The target was a Fur family transcriptional regulator from Flammeovirgaceae.

Target sequence: MSAQKAIKLLKEKKKRVTEPRVALLNFLMSRPKAYPLNDIVDALCVPVDRVTIYRALHTFEEIDLVVRMVDFKGVCHYMFKHDIHLDGGAHPHLRCRGCGTIICLPDLPNEYLEKLERFKIEDIYFLMEGLCPNCLPSC

Starting minibinder sequence: SVEEEKRKALTKFRQLREAFKDLAGNFYQTEDKDLKRLLASMLKKTSMVMTKTIKKLRKHGFEDEVNQLEKMKAIIAEILKQ

Predicted structure:
């Protein structure tokens, strides 16, 4: 199922269907989570060298399939762009201090975005740090 | 550490199982010969990772997981004969 979706998406973006691209997209599309490059390399079940993965990630950034985020420690994380937003994916992310996962948060309110109409907003990078629901201390 | 090695081996096992289900399922569902060849090639590489993971699982006594991967490798071998 996921591999078929990855292949379809590559064809829609007019990109050659290759093993590294399918493996990488299949891995990233399965979760709303961001991963550093080395974690991706280690987790793939179809072995792909680091340089090939880096190049594929760069290609996917250029065609808006993947977003790159830098955490407060300067480490780059990559995730599949799960949602298409009318304004180009303006939503916050949370980095969990407990597990290190970066997850998508709900979109910024339309009322707030409307107050920004007088500006030309080209990109939004909005990272929060805290604890995800799984790492919250609760009974 | 031994506990970290065990956790990593079981995590890789679960990843391999899910990848096998997805790749093999798509192999049988498609009639596109070029796509079948791509999926078979990916399954062949997945089987190589399974071999490495079996060694780690067996080292730590995870025999059920070893047996499951061995069965998947056998199915992949049949796919590759086609």
């Amino acid at each position: 199922m996921s591999a078929q979706k990855a292949i379809k998406l590559l064809k829609e973006k007019k990109k050659r269907v290759t093993e590294p691209r399918v493996a990488l997209l299949n891995f990233l599309m399965s979760r709303p989570k961001a991963y550093p490059l080395n974690d991706i390399v280690d987790a793939l079940c179809v072995p792909v060298d680091r340089v090939t993965i880096y190049r594929a990630l760069h290609t996917f950034e250029e065609i808006d399939l993947v977003v790159r985020m830098v955490d407060f420690k300067g480490v780059c994380h990559y995730m599949f762009k799960h949602d298409i937003h009318l304004d180009g994916g303006a939503h916050p992310h949370l980095r969990c201090r407990g597990c290190g996962t970066i997850i998508c948060l709900p979109d910024l309110p339309n009322e707030y975005l409307e107050k920004l109409e007088r500006f030309k907003i080209e990109d939004i990078y909005f990272l929060m740090e805290g604890l995800c629901p799984n790492c919250l201390p609760s009974c | 550490s031994v506990e970290e090695e065990k956790r990593k081996a079981l995590t890789k096992f679960r990843q391999l199982r899910e990848a096998f289900k997805d790749l093999a399922g798509n192999f049988y569902q498609t009639e596109d010969k070029d796509l079948k060849r791509l999926l078979a090639s990916m399954l062949k590489k997945t089987s190589m990772v399974m071999t490495k993971t079996i060694k780690k699982l067996r080292k730590h006594g995870f025999e059920d997981e070893v047996n499951q991967l061995e069965k998947m490798k056998a199915i992949i071998a049949e796919i590759l004969k086609q």

None of these binders was made or assayed, so every structure and binding effect is a prediction.

In the first trial, S41->R, K45->R and T46->F were predicted to make the binder far inferior to the running best, then the starting design. All three lay in helix 2, where S41 had hydrogen-bonded to target E19, K45 had formed a salt bridge with E19 while lying against target V46 and P47, and T46 had grazed target C45 and V46. The variant could not be placed reliably on the target. Arginine suits glutamate in charge, so the difficulty may have been the size or shape of the new side chains.

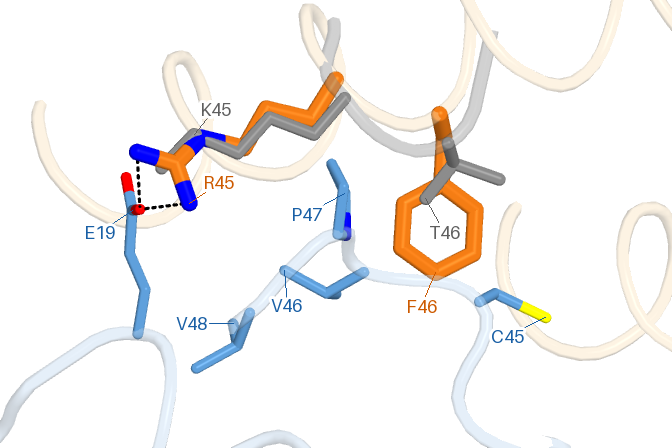
K45->R and T46->F near target E19, C45, V46 and P47, with old side chains gray, new ones orange and target residues blue. Each close-up shows one of several predicted models, with close polar atoms joined by dashes; the text goes by what most predictions agree on, which may be fewer bonds.

With L38->Y alone installed, the design was expected to prove a far inferior binder. L38, in helix 2, had rested against target E19, and with tyrosine there no dependable binding mode emerged. This suggested that the site accommodated a bulky, rigid ring poorly.

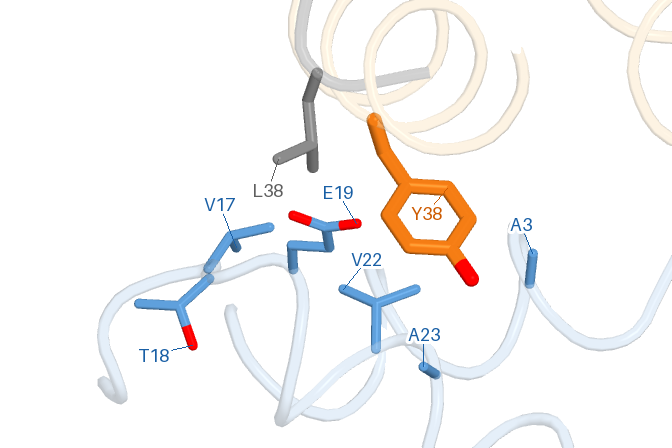
L38->Y beside target V17, T18, E19 and V22.

Judged against the running best, the variant with L38->Y, K45->S and T46->V had a far looser predicted hold on the target. Its position was unresolved. Serine could not preserve the salt bridge from K45 to target E19, but the tyrosine had caused a large loss by itself, so the effects of the other two mutations remained unknown.

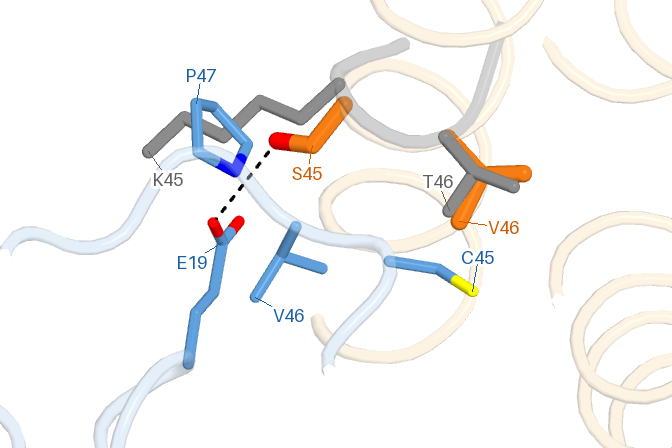
K45->S and T46->V near target E19, C45, V46 and P47.

In terms of predicted binding, N26->M, L38->S and K45->R made the binder much inferior to the running best. Binder N26, in helix 1, had leaned on target Q4. No credible complex was obtained, leaving the cause uncertain, although serine removed the hydrophobic bulk at position 38 and arginine may have altered the pairing with target E19.

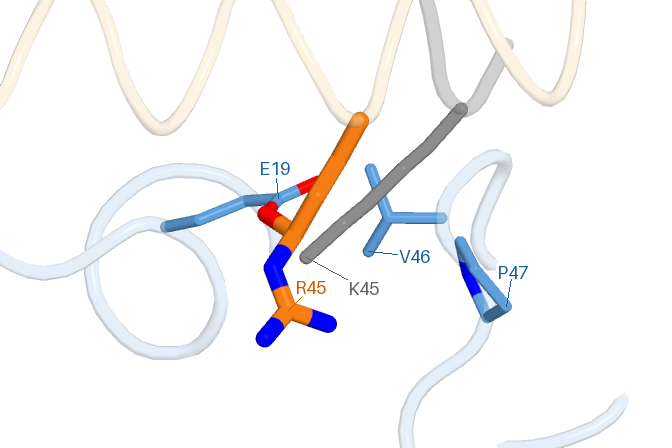
K45->R beside target E19, V46 and P47.

With D22->Q, N26->Y and T46->L installed, the design was expected to be a roughly equivalent binder. D22, in helix 1, had hydrogen-bonded to the backbone of target M1, S2 and A3 and to target N26, and Q22 kept only the last of these bonds. Y26 spread across target A3, Q4 and I7, and L46 met target C45. Elsewhere, binder Q29 gained a hydrogen bond to target Q4 and binder L38 reached target V17 and T18, while binder K45 lost its packing against target E19 and P47. Gains and losses apparently balanced, and the starting design remained the running best.

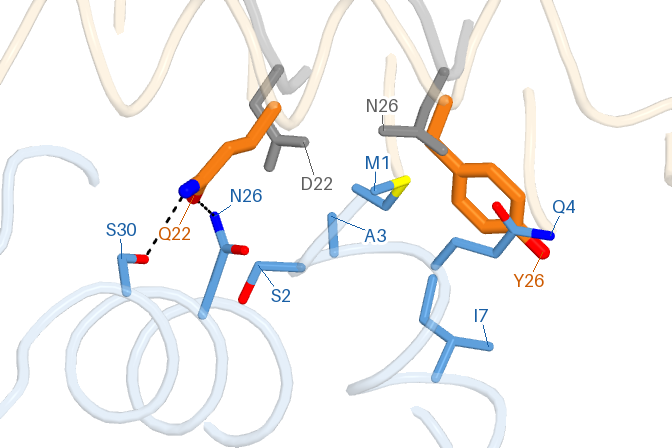
D22->Q and N26->Y near target M1, S2, A3, Q4, I7 and N26.

Against the running best, the variant with Q15->E, G25->S and D32->E had a firmer modelled hold on the target. In the loop after helix 1, D32 had made no lasting contact, whereas E32, longer by a methylene, formed a salt bridge with target K11. In helix 1, E15 exchanged the packing of Q15 against target A43 for glancing contacts with target R31, A43 and C45, and position 25 stayed disengaged. Binder N26 also gained a hydrogen bond to the backbone of target Q4, and binder L38 reached target V17 and T18. The salt bridge was a plausible contributor, though it was not tested separately. All three mutations were carried forward.

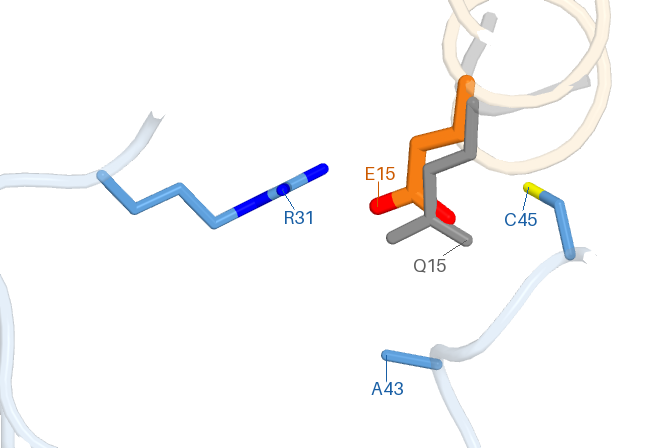
Q15->E beside target R31, A43 and C45.

For binding the target, D22->H, L38->T and V49->W were predicted to leave the binder far inferior to the running best. D22 had hydrogen-bonded to target S2, A3 and N26, L38 had covered target V17 and T18, and V49, in helix 2, had rested on target P47. The variant found no convincing placement, perhaps because three separate parts of the interface were disturbed at once.

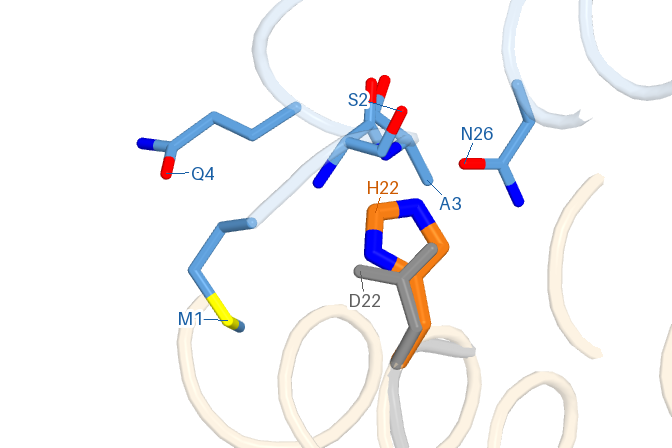
D22->H, overlaid on the earlier design's pose, near target M1, S2, A3 and N26.

Carrying N26->I, L38->N and V49->F, the design was expected to prove a much poorer binder. Its contacts could not be assigned reliably. Any of the three changes could have contributed: isoleucine removed a polar side chain beside target Q4, asparagine put an amide where leucine had met target V17, and phenylalanine added bulk beside target P47.

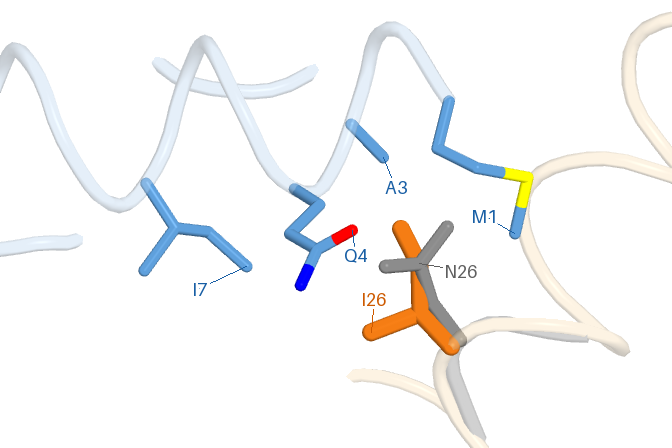
N26->I, overlaid on the earlier design's pose, near target M1, A3, Q4 and I7.

Compared with the running best, the variant with L38->M, R58->K and A77->K was computed to hold the target more firmly. M38 retained the contacts of leucine with target V17 and T18 and extended to target I7, E19 and V22. Its flexible, unbranched side chain probably followed this surface in a way that tyrosine could not. Positions 58, in helix 2, and 77, in helix 3, made no persistent target contact before or after, so methionine was the likeliest source of the gain, although no trial isolated it. All three mutations were kept.

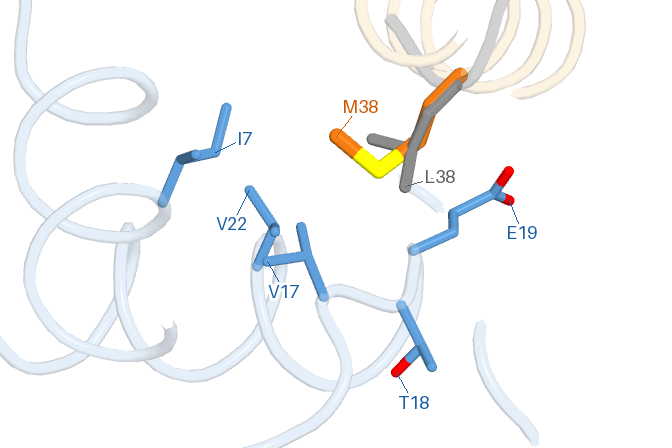
L38->M among target I7, V17, T18, E19 and V22.

In terms of modelled binding, Q29->S, E32->R and S41->T made the binder inferior to the running best. R32 replaced the salt bridge to target K11 with a close approach of two positive charges. T41 only brushed target E19, to which serine had hydrogen-bonded, and S29 lost the faint contact of Q29 with target M1. Charge repulsion and the missing hydrogen bond were both reasonable explanations.

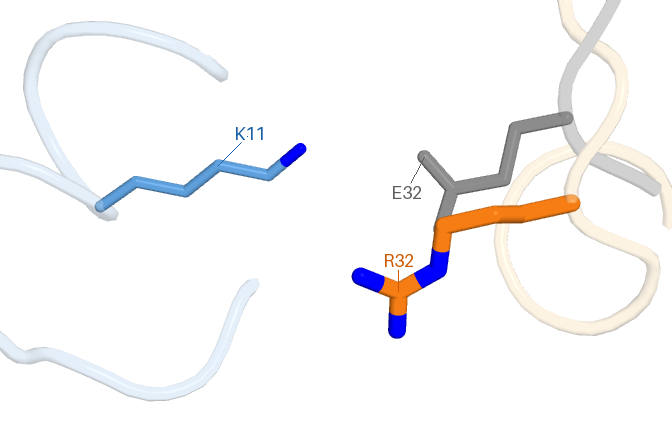
E32->R beside target K11.

With D22->T, M38->L and S41->Y installed, the design was predicted to be a far inferior binder. No trustworthy arrangement of the two chains emerged. Leucine had served at position 38 in earlier designs, so its return seemed unlikely to explain the whole loss. Removing the D22 carboxylate near the target's N-terminus, or placing a large ring beside target E19, probably added to it.

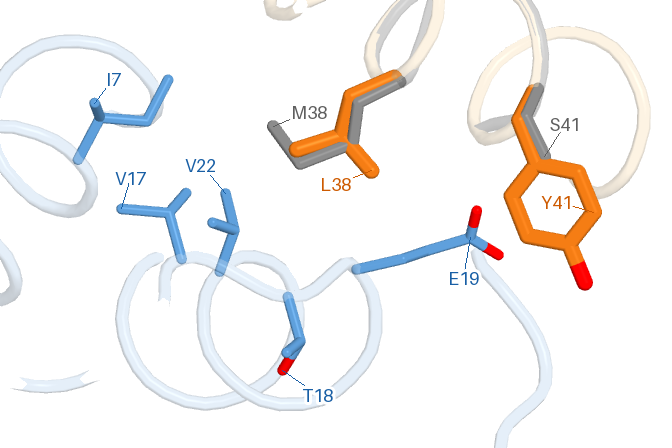
M38->L and S41->Y, overlaid on the earlier design's pose, near target I7, V17, T18, E19 and V22.

Judged against the running best, the variant with M38->P, L39->E and K45->R had a much looser predicted hold. The binder had no well-defined position on the target. Proline removed the side chain that had spanned target I7, V17, T18, E19 and V22, and may also have distorted helix 2. L39 had made no stable target contact, but glutamate there introduced a charge next to a largely nonpolar patch.

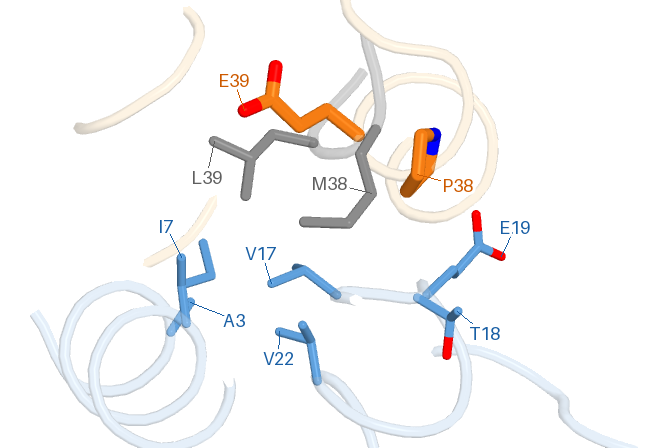
M38->P and L39->E, overlaid on the earlier design's pose, near target A3, I7, V17 and V22.

As for binding the target, A19->K, N26->M and L35->E were predicted to make the binder far inferior to the running best. A19, in helix 1, had sat against target C45, binder N26 had hydrogen-bonded to target Q4, and L35, in helix 2, had skimmed target I7, K11 and V17. The complex was too uncertain to interpret, but charged side chains may have fitted poorly at the two formerly nonpolar positions.

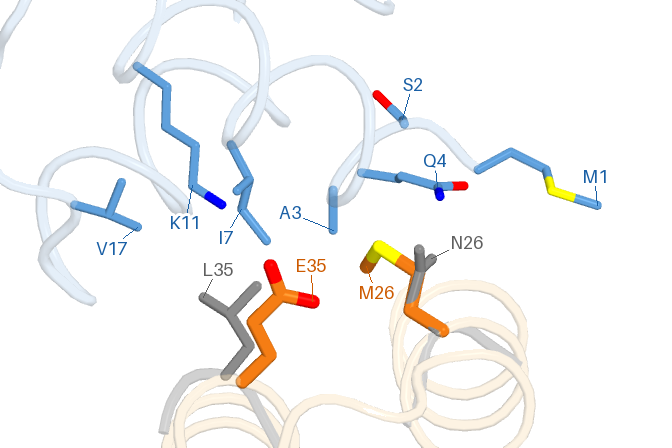
N26->M and L35->E, overlaid on the earlier design's pose, near target Q4, I7, K11 and V17.

With N26->Y, Q29->E and M42->I in place, the design was expected to prove a much weaker binder. M42, in helix 2, had nestled among target E19, V22, A23 and V46, and the variant yielded no reliable binding mode. Because Y26 had been tolerated in an earlier combination, the branched isoleucine or the new charge at position 29 seemed a likelier cause.

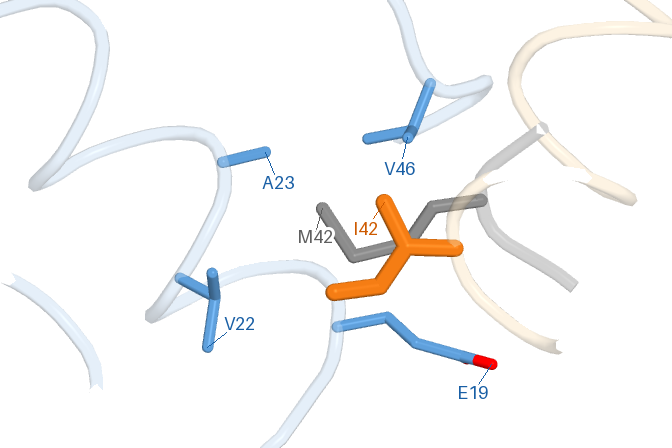
M42->I among target E19, V22, A23 and V46.

Relative to the running best, the K59->R variant's predicted hold was neither appreciably firmer nor looser. Neither side chain at this helix 2 position made sustained contact with the target, and the charge was conserved. The mutation was not kept.

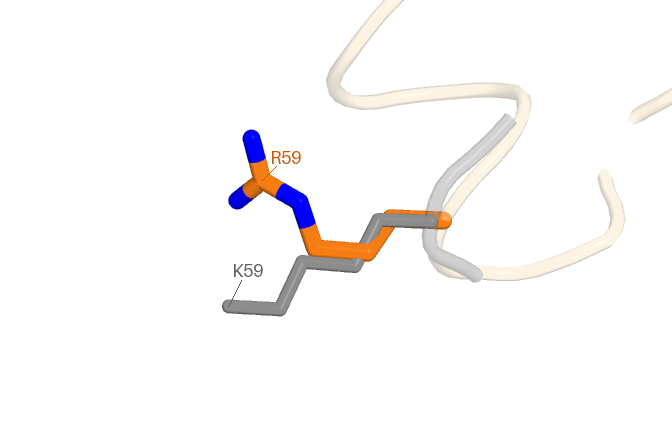
K59->R, with no target residue close enough to be drawn.

In terms of computed binding, E15->Y, L39->V and V49->I made the binder far inferior to the running best. Y15 lay against target F27, R31 and A43, I49 met target C45 and V46 instead of P47, and position 39 remained disengaged. Binder E18 gained a salt bridge with target R31, binder K45 regained target P47, and the hydrogen bond from binder K12 moved from the backbone of target A43 to that of L44. Binder M38, however, lost target I7 and V22. The binder may have shifted away from that patch, but the contacts did not explain so large a loss.

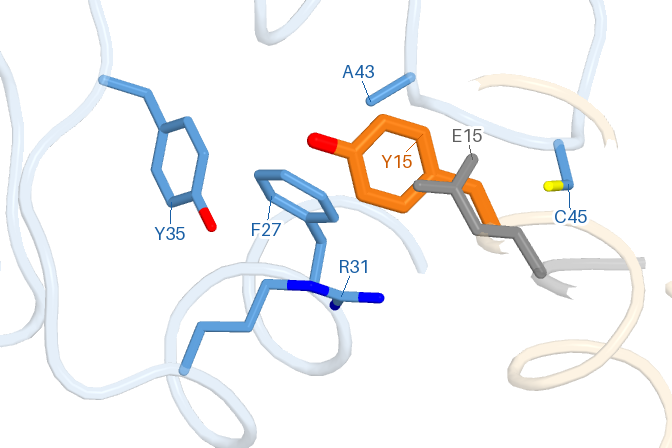
E15->Y near target F27, R31, Y35, A43 and C45.

With N26->G alone installed, the design was predicted to be a superior binder. Asparagine had touched target Q4 and hydrogen-bonded to its backbone, whereas glycine used its own backbone to bond to target S2. Binder D22 exchanged its earlier bonds to target S2 and A3 for a backbone-to-backbone bond with A3, and settled against target N26. Binder E15 gained packing against target A43, while binder K45 lost its packing against target E19. Removing the side chain presumably let helix 1 approach the target's N-terminus more closely, an option that methionine, isoleucine and tyrosine had not offered. The mutation was kept.

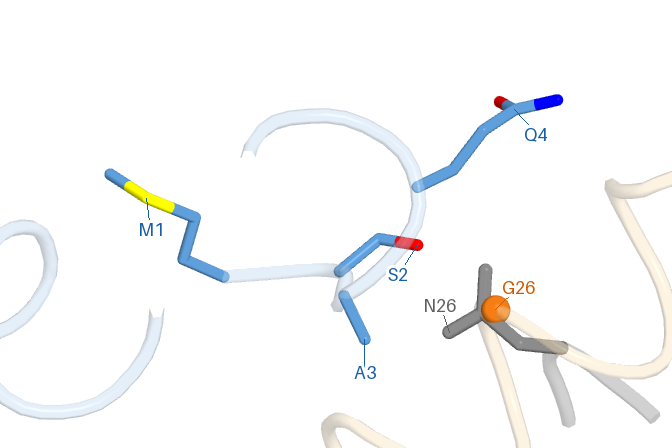
N26->G beside target M1, S2, A3 and Q4.

That variant was the best design overall, combining Q15->E, G25->S, N26->G, D32->E, L38->M, R58->K and A77->K. Its interface was modelled with confidence, and its predicted binding was far better than that of the starting design.

Final sequence: SVEEEKRKALTKFRELREAFKDLASGFYQTEEKDLKRMLASMLKKTSMVMTKTIKKLKKHGFEDEVNQLEKMKAIIKEILKQ

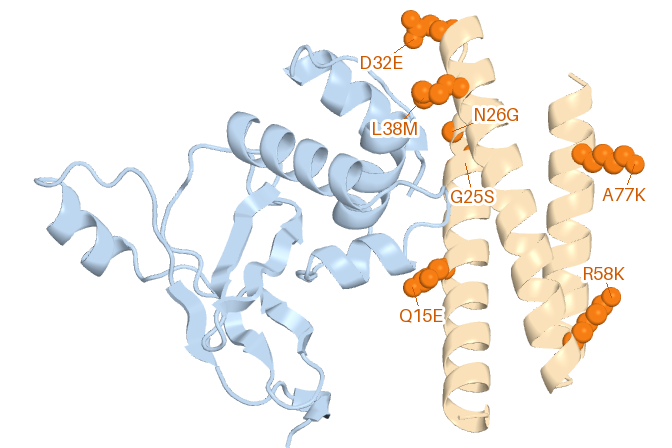
The final complex, with the target pale blue, the binder pale orange and side chains that differ from the start as orange spheres.

The predictions favored flexible hydrophobic side chains at the center of the interface, with binder M38 and M42 together covering target V17, T18, E19, V22, A23 and V46. Around them, aliphatic binder residues met further surface: L35 at target V17, L39 at target I7, L16 and A19 at target C45, and V49 at target P47. The favored polar contacts joined binder S41 and K45 to target E19, binder E32 to target K11, and binder K12 to the backbone of target D42. At the target's N-terminus, the preferred arrangement was glycine at binder position 26, flanked by hydrogen bonds from binder D22, S25 and Q29.

The predictions argued most directly against tyrosine at position 38. On the weaker evidence of combined mutations, they also disfavored small polar residues or proline there, a positive charge at 32, charges at 19 or 35, isoleucine at 42, arginine at 45 and larger side chains at 41 or 49.